Substitutions in a minibinder against a bacterial DksA/TraR zinc finger protein

The starting design is a helical minibinder of 83 residues that lies against a bacterial DksA/TraR C4-type zinc finger domain-containing protein, mainly through its second helix. All structures and effects described here are computed, and none has been measured in an experiment.

Target sequence: MKSINKKRERLAQECRDRLLALKSELINRVREQKKAFSTRPQLTGDEADQTFSIIEEQNLLISQERTQKLLLEIDGALERIVRGTFGICEETEEFIEADRLRLIPWTRLSIEGAEIRDARKKFYAK

Starting binder sequence: MSEELLEKLAKKMEDPEFRLKFYTKKAIAIFDGIQNKEAFEESFQELVELLKQVFPNPDELEKMTDYLREILKEQIKEYKKAQ

The binder's T24, A27, I28 and F31 cover a hydrophobic patch formed by the target's L22, L26, L70 and W106. Beside it, the binder's I30, Q75 and Y79 meet a target surface built around L103 and I104. Salt bridges line the edge, joining the binder's K25, D32 and E46 to the target's E25, R66 and R29, respectively. Each step below changes the best design so far, called the parent, and is compared with it.

For the I28L/K81A variant, the predicted binding affinity declines. In the parent, the binder's I28 rests against the target's L22, L26 and R29, while K81, in the C-terminal loop, only grazes the target's A114. The variant has no reliable modelled placement, so its contacts cannot be read. One substitution moves a side-chain branch and the other removes a positive charge, but their effects cannot be separated here. The starting design remains the parent.

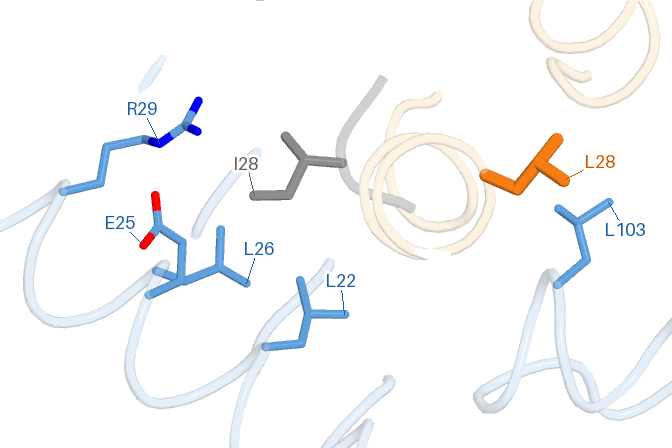
I28L, with the variant laid onto the earlier design's pose, near the target's L22, L26 and R29; in the close-ups the old side chain is gray, the new one orange and the target's residues blue. Throughout, dashed lines are the polar contacts of just the one model drawn; the discussion ignores those that don't recur across predictions.

For the T24N/Q35Y variant, predicted affinity for the target rises relative to the parent. Both positions lie on the binder's second helix. T24 touched the target's L22 and E25, whereas N24 keeps L22 and forms a hydrogen bond to R18. Q35 met only the target's R66, whereas Y35 lies against K69 as well. An amide suits an arginine partner, and an aromatic ring can cover the long aliphatic stems of arginine and lysine, so either substitution could contribute. The binder's Y79 also gains a hydrogen bond to the target's W106, although its contact with R100 lapses, as does that of the binder's A27 with L22. Both substitutions are carried forward.

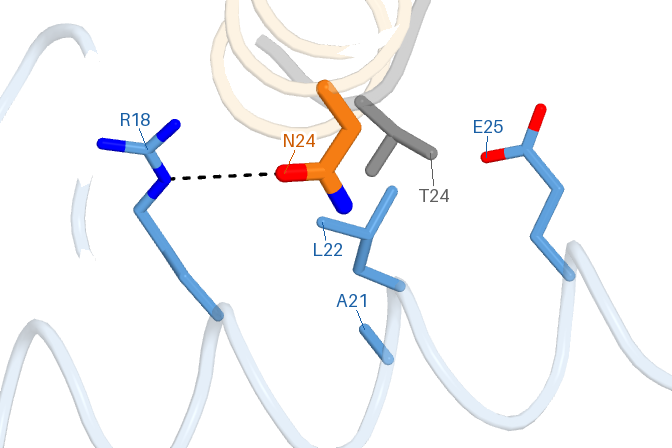
T24N beside the target's R18, A21, L22 and E25.

A27G/I28L is, by prediction, a major impairment on this target. The parent's A27 sits against the target's W106 and its I28 against L22, but the variant cannot be positioned with confidence. Glycine removes the methyl group facing the tryptophan and tends to destabilize a helix. That is a plausible cause, though the accompanying leucine prevents a firm assignment. Neither substitution is kept.

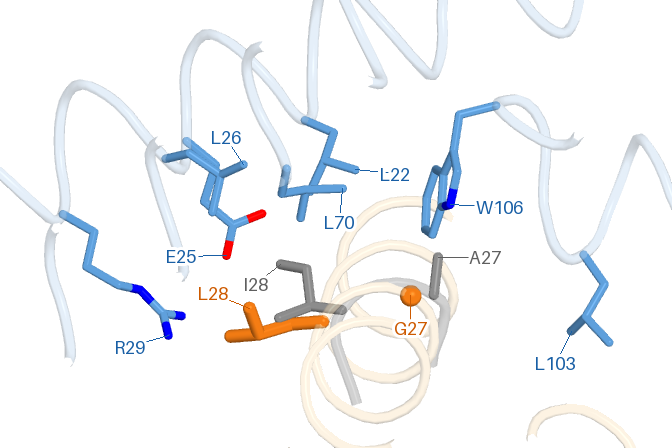
A27G and I28L with the target's L22, R29, L70 and W106 nearby.

The expected effect of N24Q on affinity is strongly detrimental. The binder's N24 hydrogen-bonds to the target's R18 and touches L22, and with glutamine no dependable complex emerges. Glutamine offers the same amide one methylene farther out, which suggests that reach matters here as much as the polar group does. The parent keeps its asparagine.

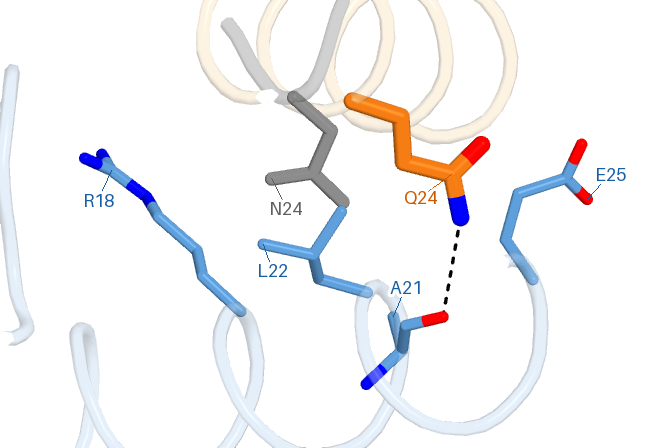
N24Q near the target's R18, L22 and E25.

With A82V in place, predicted binding falls. A82, in the binder's terminal loop, touches the target's A114, and the valine variant settles into no clear pose. A branched side chain may be too bulky for such a close approach to the target helix, or may restrict the loop's backbone. The substitution is dropped.

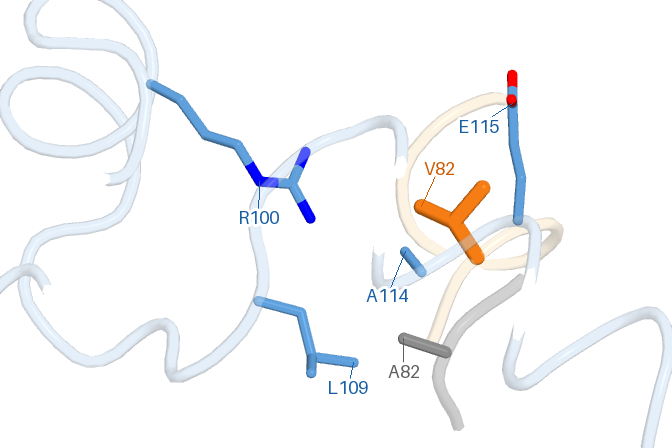
A82V near the target's L109, A114 and E115.

Computed affinity after I30A stands far below that of the parent. The binder's I30 leans on the target's L103, and once it is shortened the model no longer places the binder reliably. Alanine is probably too small to reach the leucine, leaving a gap where two hydrophobic side chains met. Isoleucine stays.

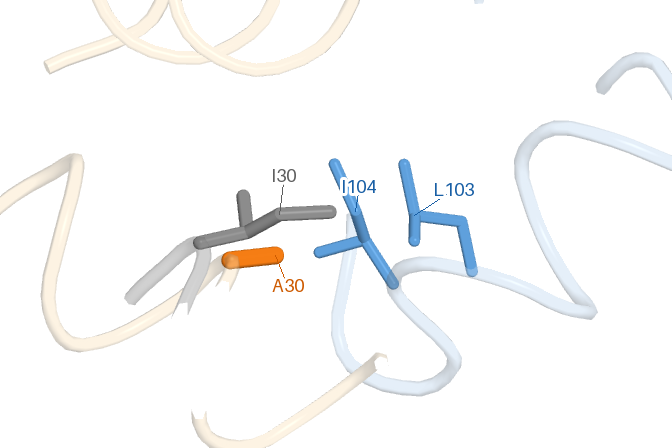
I30A opposite the target's L103 and I104.

For the A39G variant, the predicted binding affinity declines sharply. A39, on the binder's third helix, touches the target's R66, and the glycine variant yields no trustworthy arrangement. The lost contact is small, so the size of the effect may also reflect a loosened helix next to the binder residues that surround this arginine. The parent is unchanged.

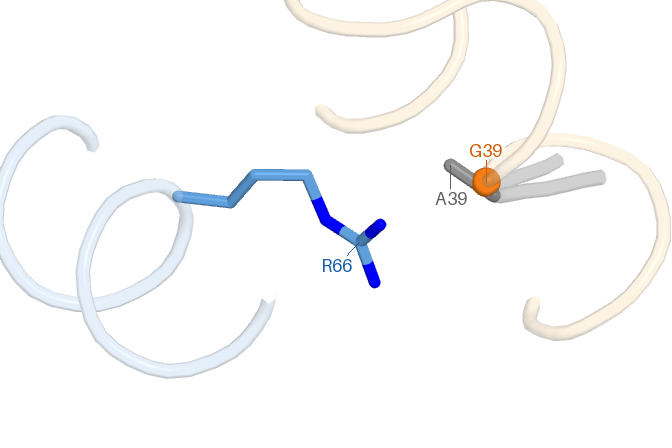
A39G beside the target's R66.

For the Y35T variant, modelled affinity for the target falls relative to the parent. The binder's Y35 covers the target's R66 and K69, whereas the short threonine makes no persistent contact. Elsewhere, the binder's L20 and N24 lose their interactions with the target's R18, and Y79 trades its hydrogen bond to W106 for a contact with R100. The ring thus seems to help seat the whole binder. This supports a role for tyrosine in the earlier double substitution, although threonine is not a return to the original glutamine. Y35 is retained.

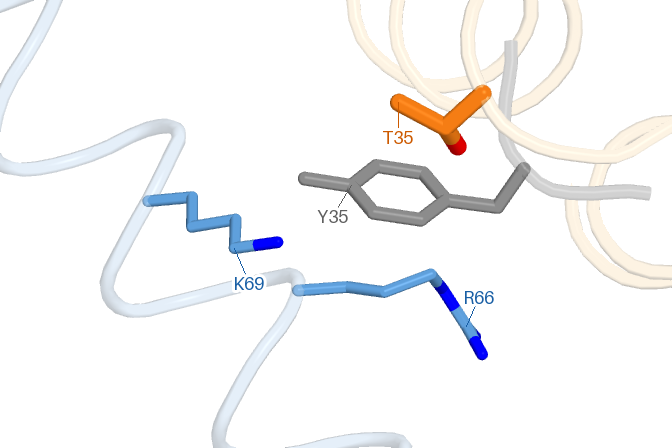
Y35T facing the target's R66 and K69.

F31L comes out of the prediction as a severe impairment. The binder's F31 spans the target's K69, L70 and W106, and the leucine variant has no well-defined binding mode. Leucine is also hydrophobic, but it is smaller and lacks a flat face, so it probably cannot bridge these residues as the ring does. Phenylalanine remains.

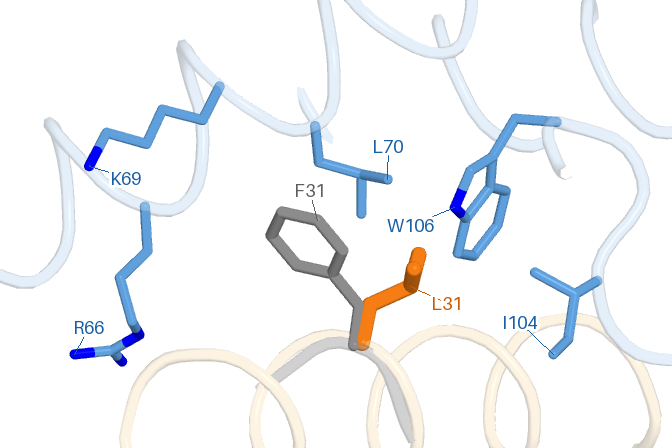
F31L, with the variant laid onto the earlier design's pose, among the target's K69, L70 and W106.

The expected effect of A82G on affinity is beneficial. The binder's A82 simply touched the target's A114, whereas G82 forms a backbone-to-backbone hydrogen bond with A114 and another from its backbone to D118. The neighboring K81 gains a salt bridge with the target's E115. Glycine's small size and conformational freedom probably let the loop draw close to the target helix, a reading that also fits the decline with valine. Unlike the earlier glycines, this one lies outside a helix. A82G joins the parent.

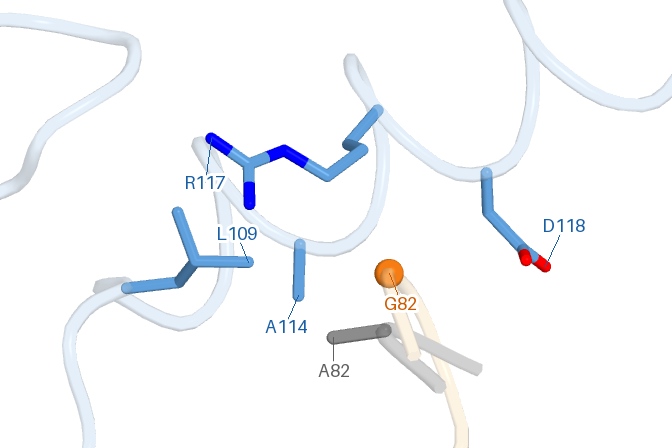
A82G alongside the target's A114, R117 and D118.

With N24F/K26R in place, predicted binding falls steeply. In the current parent, the binder's N24 contacts the target's L22 and K26 only brushes L103. The variant's position on the target is uncertain. A bulky ring at 24 would be expected to fit poorly where even glutamine was unfavorable, but the arginine is not tested alone and may share the blame. Both are discarded.

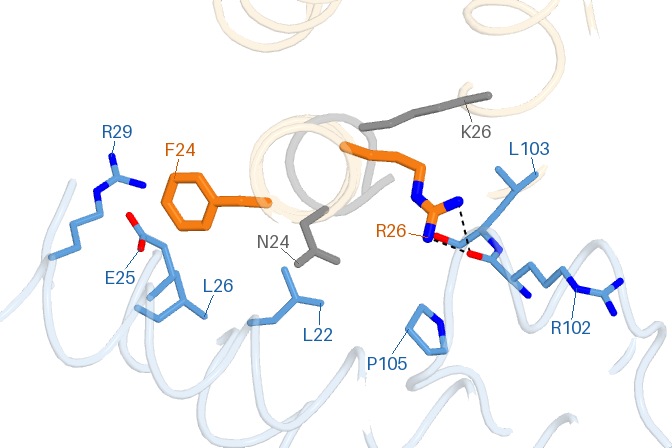
N24F and K26R near the target's L22, E25, R102 and L103.

Predicted affinity after K81H stands far below that of the parent. The binder's K81 now lies along the target's A114 and D118 and forms a salt bridge with E115. Histidine gives no convincing pose. It is shorter and mostly uncharged at neutral pH, so it probably cannot replace lysine on this acidic stretch. K81 stays.

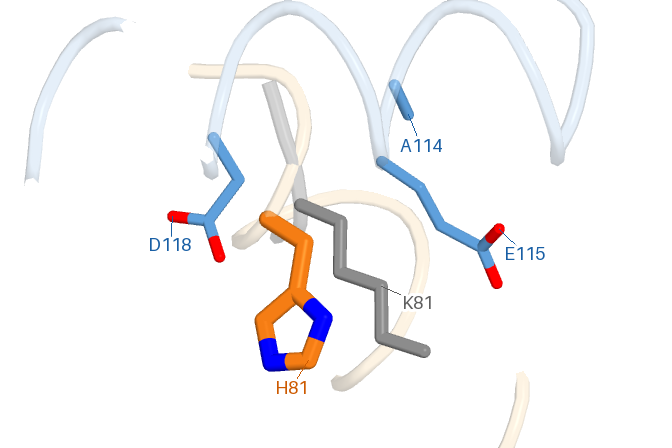
K81H near the target's A114, E115 and D118.

For the I30M variant, the predicted binding affinity declines. In this parent the binder's I30 touches the target's L103, while M30 reaches both L103 and I104. At the same time, the binder's G82 loses its backbone hydrogen bond to the target's D118. The longer, more flexible side chain may shift the binder enough to disturb the loop, though the contacts do not establish this. With alanine also unfavorable, the position appears to want isoleucine's size and shape, and the parent keeps it.

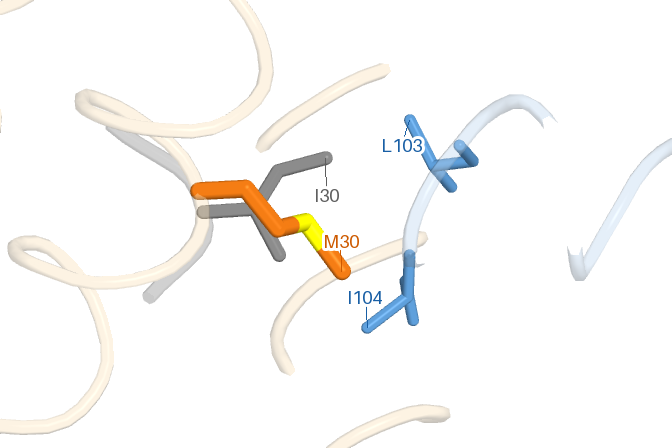
I30M against the target's L103 and I104.

For the I28L variant, predicted affinity for the target rises relative to the parent. The binder's I28 rested against the target's L22, whereas L28 only skims R29 and L70, and the binder's N24 gains a contact with R18. These light contacts do not readily explain the gain. Leucine favors helices more than isoleucine does and may let this one settle better. The earlier declines involving I28L could therefore stem from K81A and A27G, although the parents differed too. I28L is carried forward.

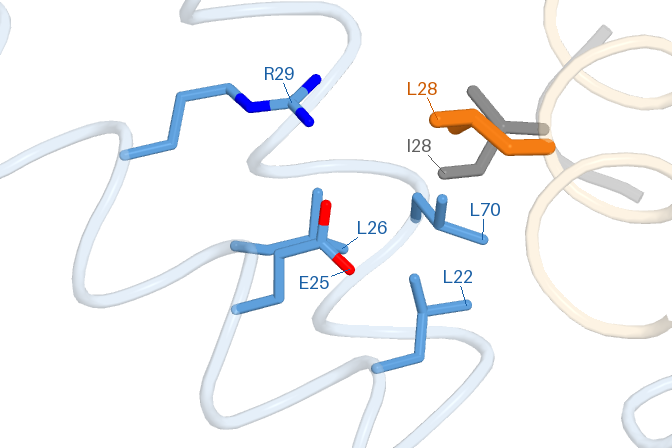
I28L among the target's L22, R29 and L70.

Y23F is computed to be a substantial impairment. The binder's Y23 lies against the target's R18 and hydrogen-bonds to it through the backbone, and the variant cannot be placed with any assurance. Phenylalanine keeps both ring and backbone and loses only the hydroxyl, so these contacts leave the result unexplained. Tyrosine is retained.

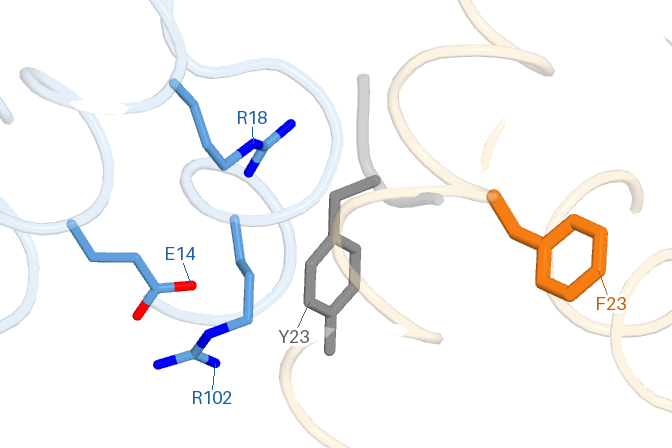
Y23F, with the variant laid onto the earlier design's pose, near the target's E14, R18 and R102.

The expected effect of A10E/A27Q on affinity is strongly detrimental. Position 10, on the binder's first helix, makes no lasting target contact as either residue. A27 touched the target's W106, and Q27 adds a contact with L22 and a hydrogen bond to the backbone of L103. The binder's N24 gains a hydrogen bond to the target's E25, and Y79 a contact with T107. However, N24 loses its hydrogen bonds to the side chain and backbone of the target's R18, and the binder's L20 leaves R18 too. The larger glutamine may push the helix out of position, although an indirect effect of A10E cannot be excluded. Neither is kept.

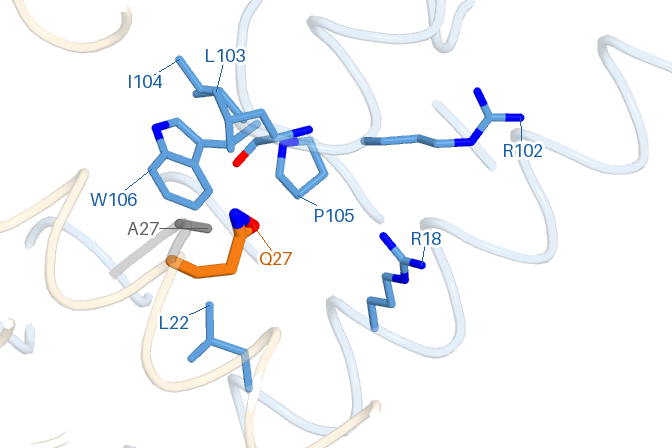
A27Q among the target's R18, L22, L103 and W106.

The best design overall carries T24N/I28L/Q35Y/A82G. It has a confidently modelled interface and is predicted to bind far better than the starting design.

Final binder sequence: MSEELLEKLAKKMEDPEFRLKFYNKKALAIFDGIYNKEAFEESFQELVELLKQVFPNPDELEKMTDYLREILKEQIKEYKKGQ

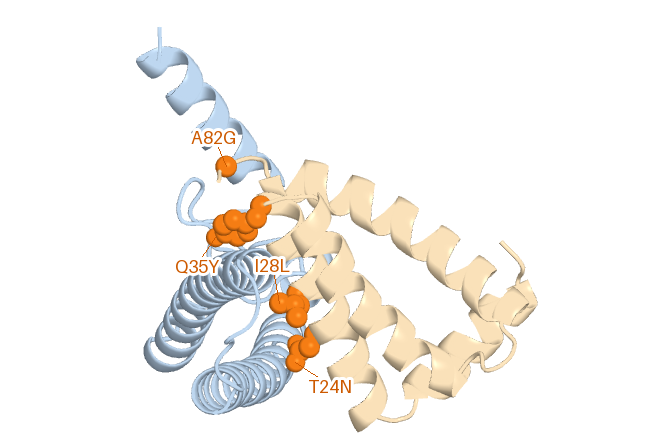
The whole final complex, with the target pale blue, the binder pale orange and the side chains that differ from the start shown as orange spheres.

For this target, the predictions favor a closely fitted hydrophobic center on the binder's second helix: phenylalanine at 31 against the target's K69, L70 and W106, isoleucine at 30 against L103 and I104, leucine at 28, and probably a small alanine at 27 facing W106. At one end, they favor the binder's Y23 and a short amide, N24, at the target's R18. At the other, they favor the binder's Y35 over the target's R66 and K69, with A39 alongside. The binder's D32 and E42 form salt bridges with that same R66, and its Y79 covers the target's L103 and I104, though these positions were not varied. In the terminal loop, the predictions favor lysine at 81 for the target's E115 and glycine at 82, whose backbone can reach D118.

They disfavor glycine in the contacting helices, smaller side chains at 30, 31 and 35, methionine at 30, loss of the hydroxyl at 23, histidine at 81, and added bulk at 24, 82 and probably 27. New contacts tend to be a poor trade when they come at the cost of the hydrogen bonds to the target's R18 or D118.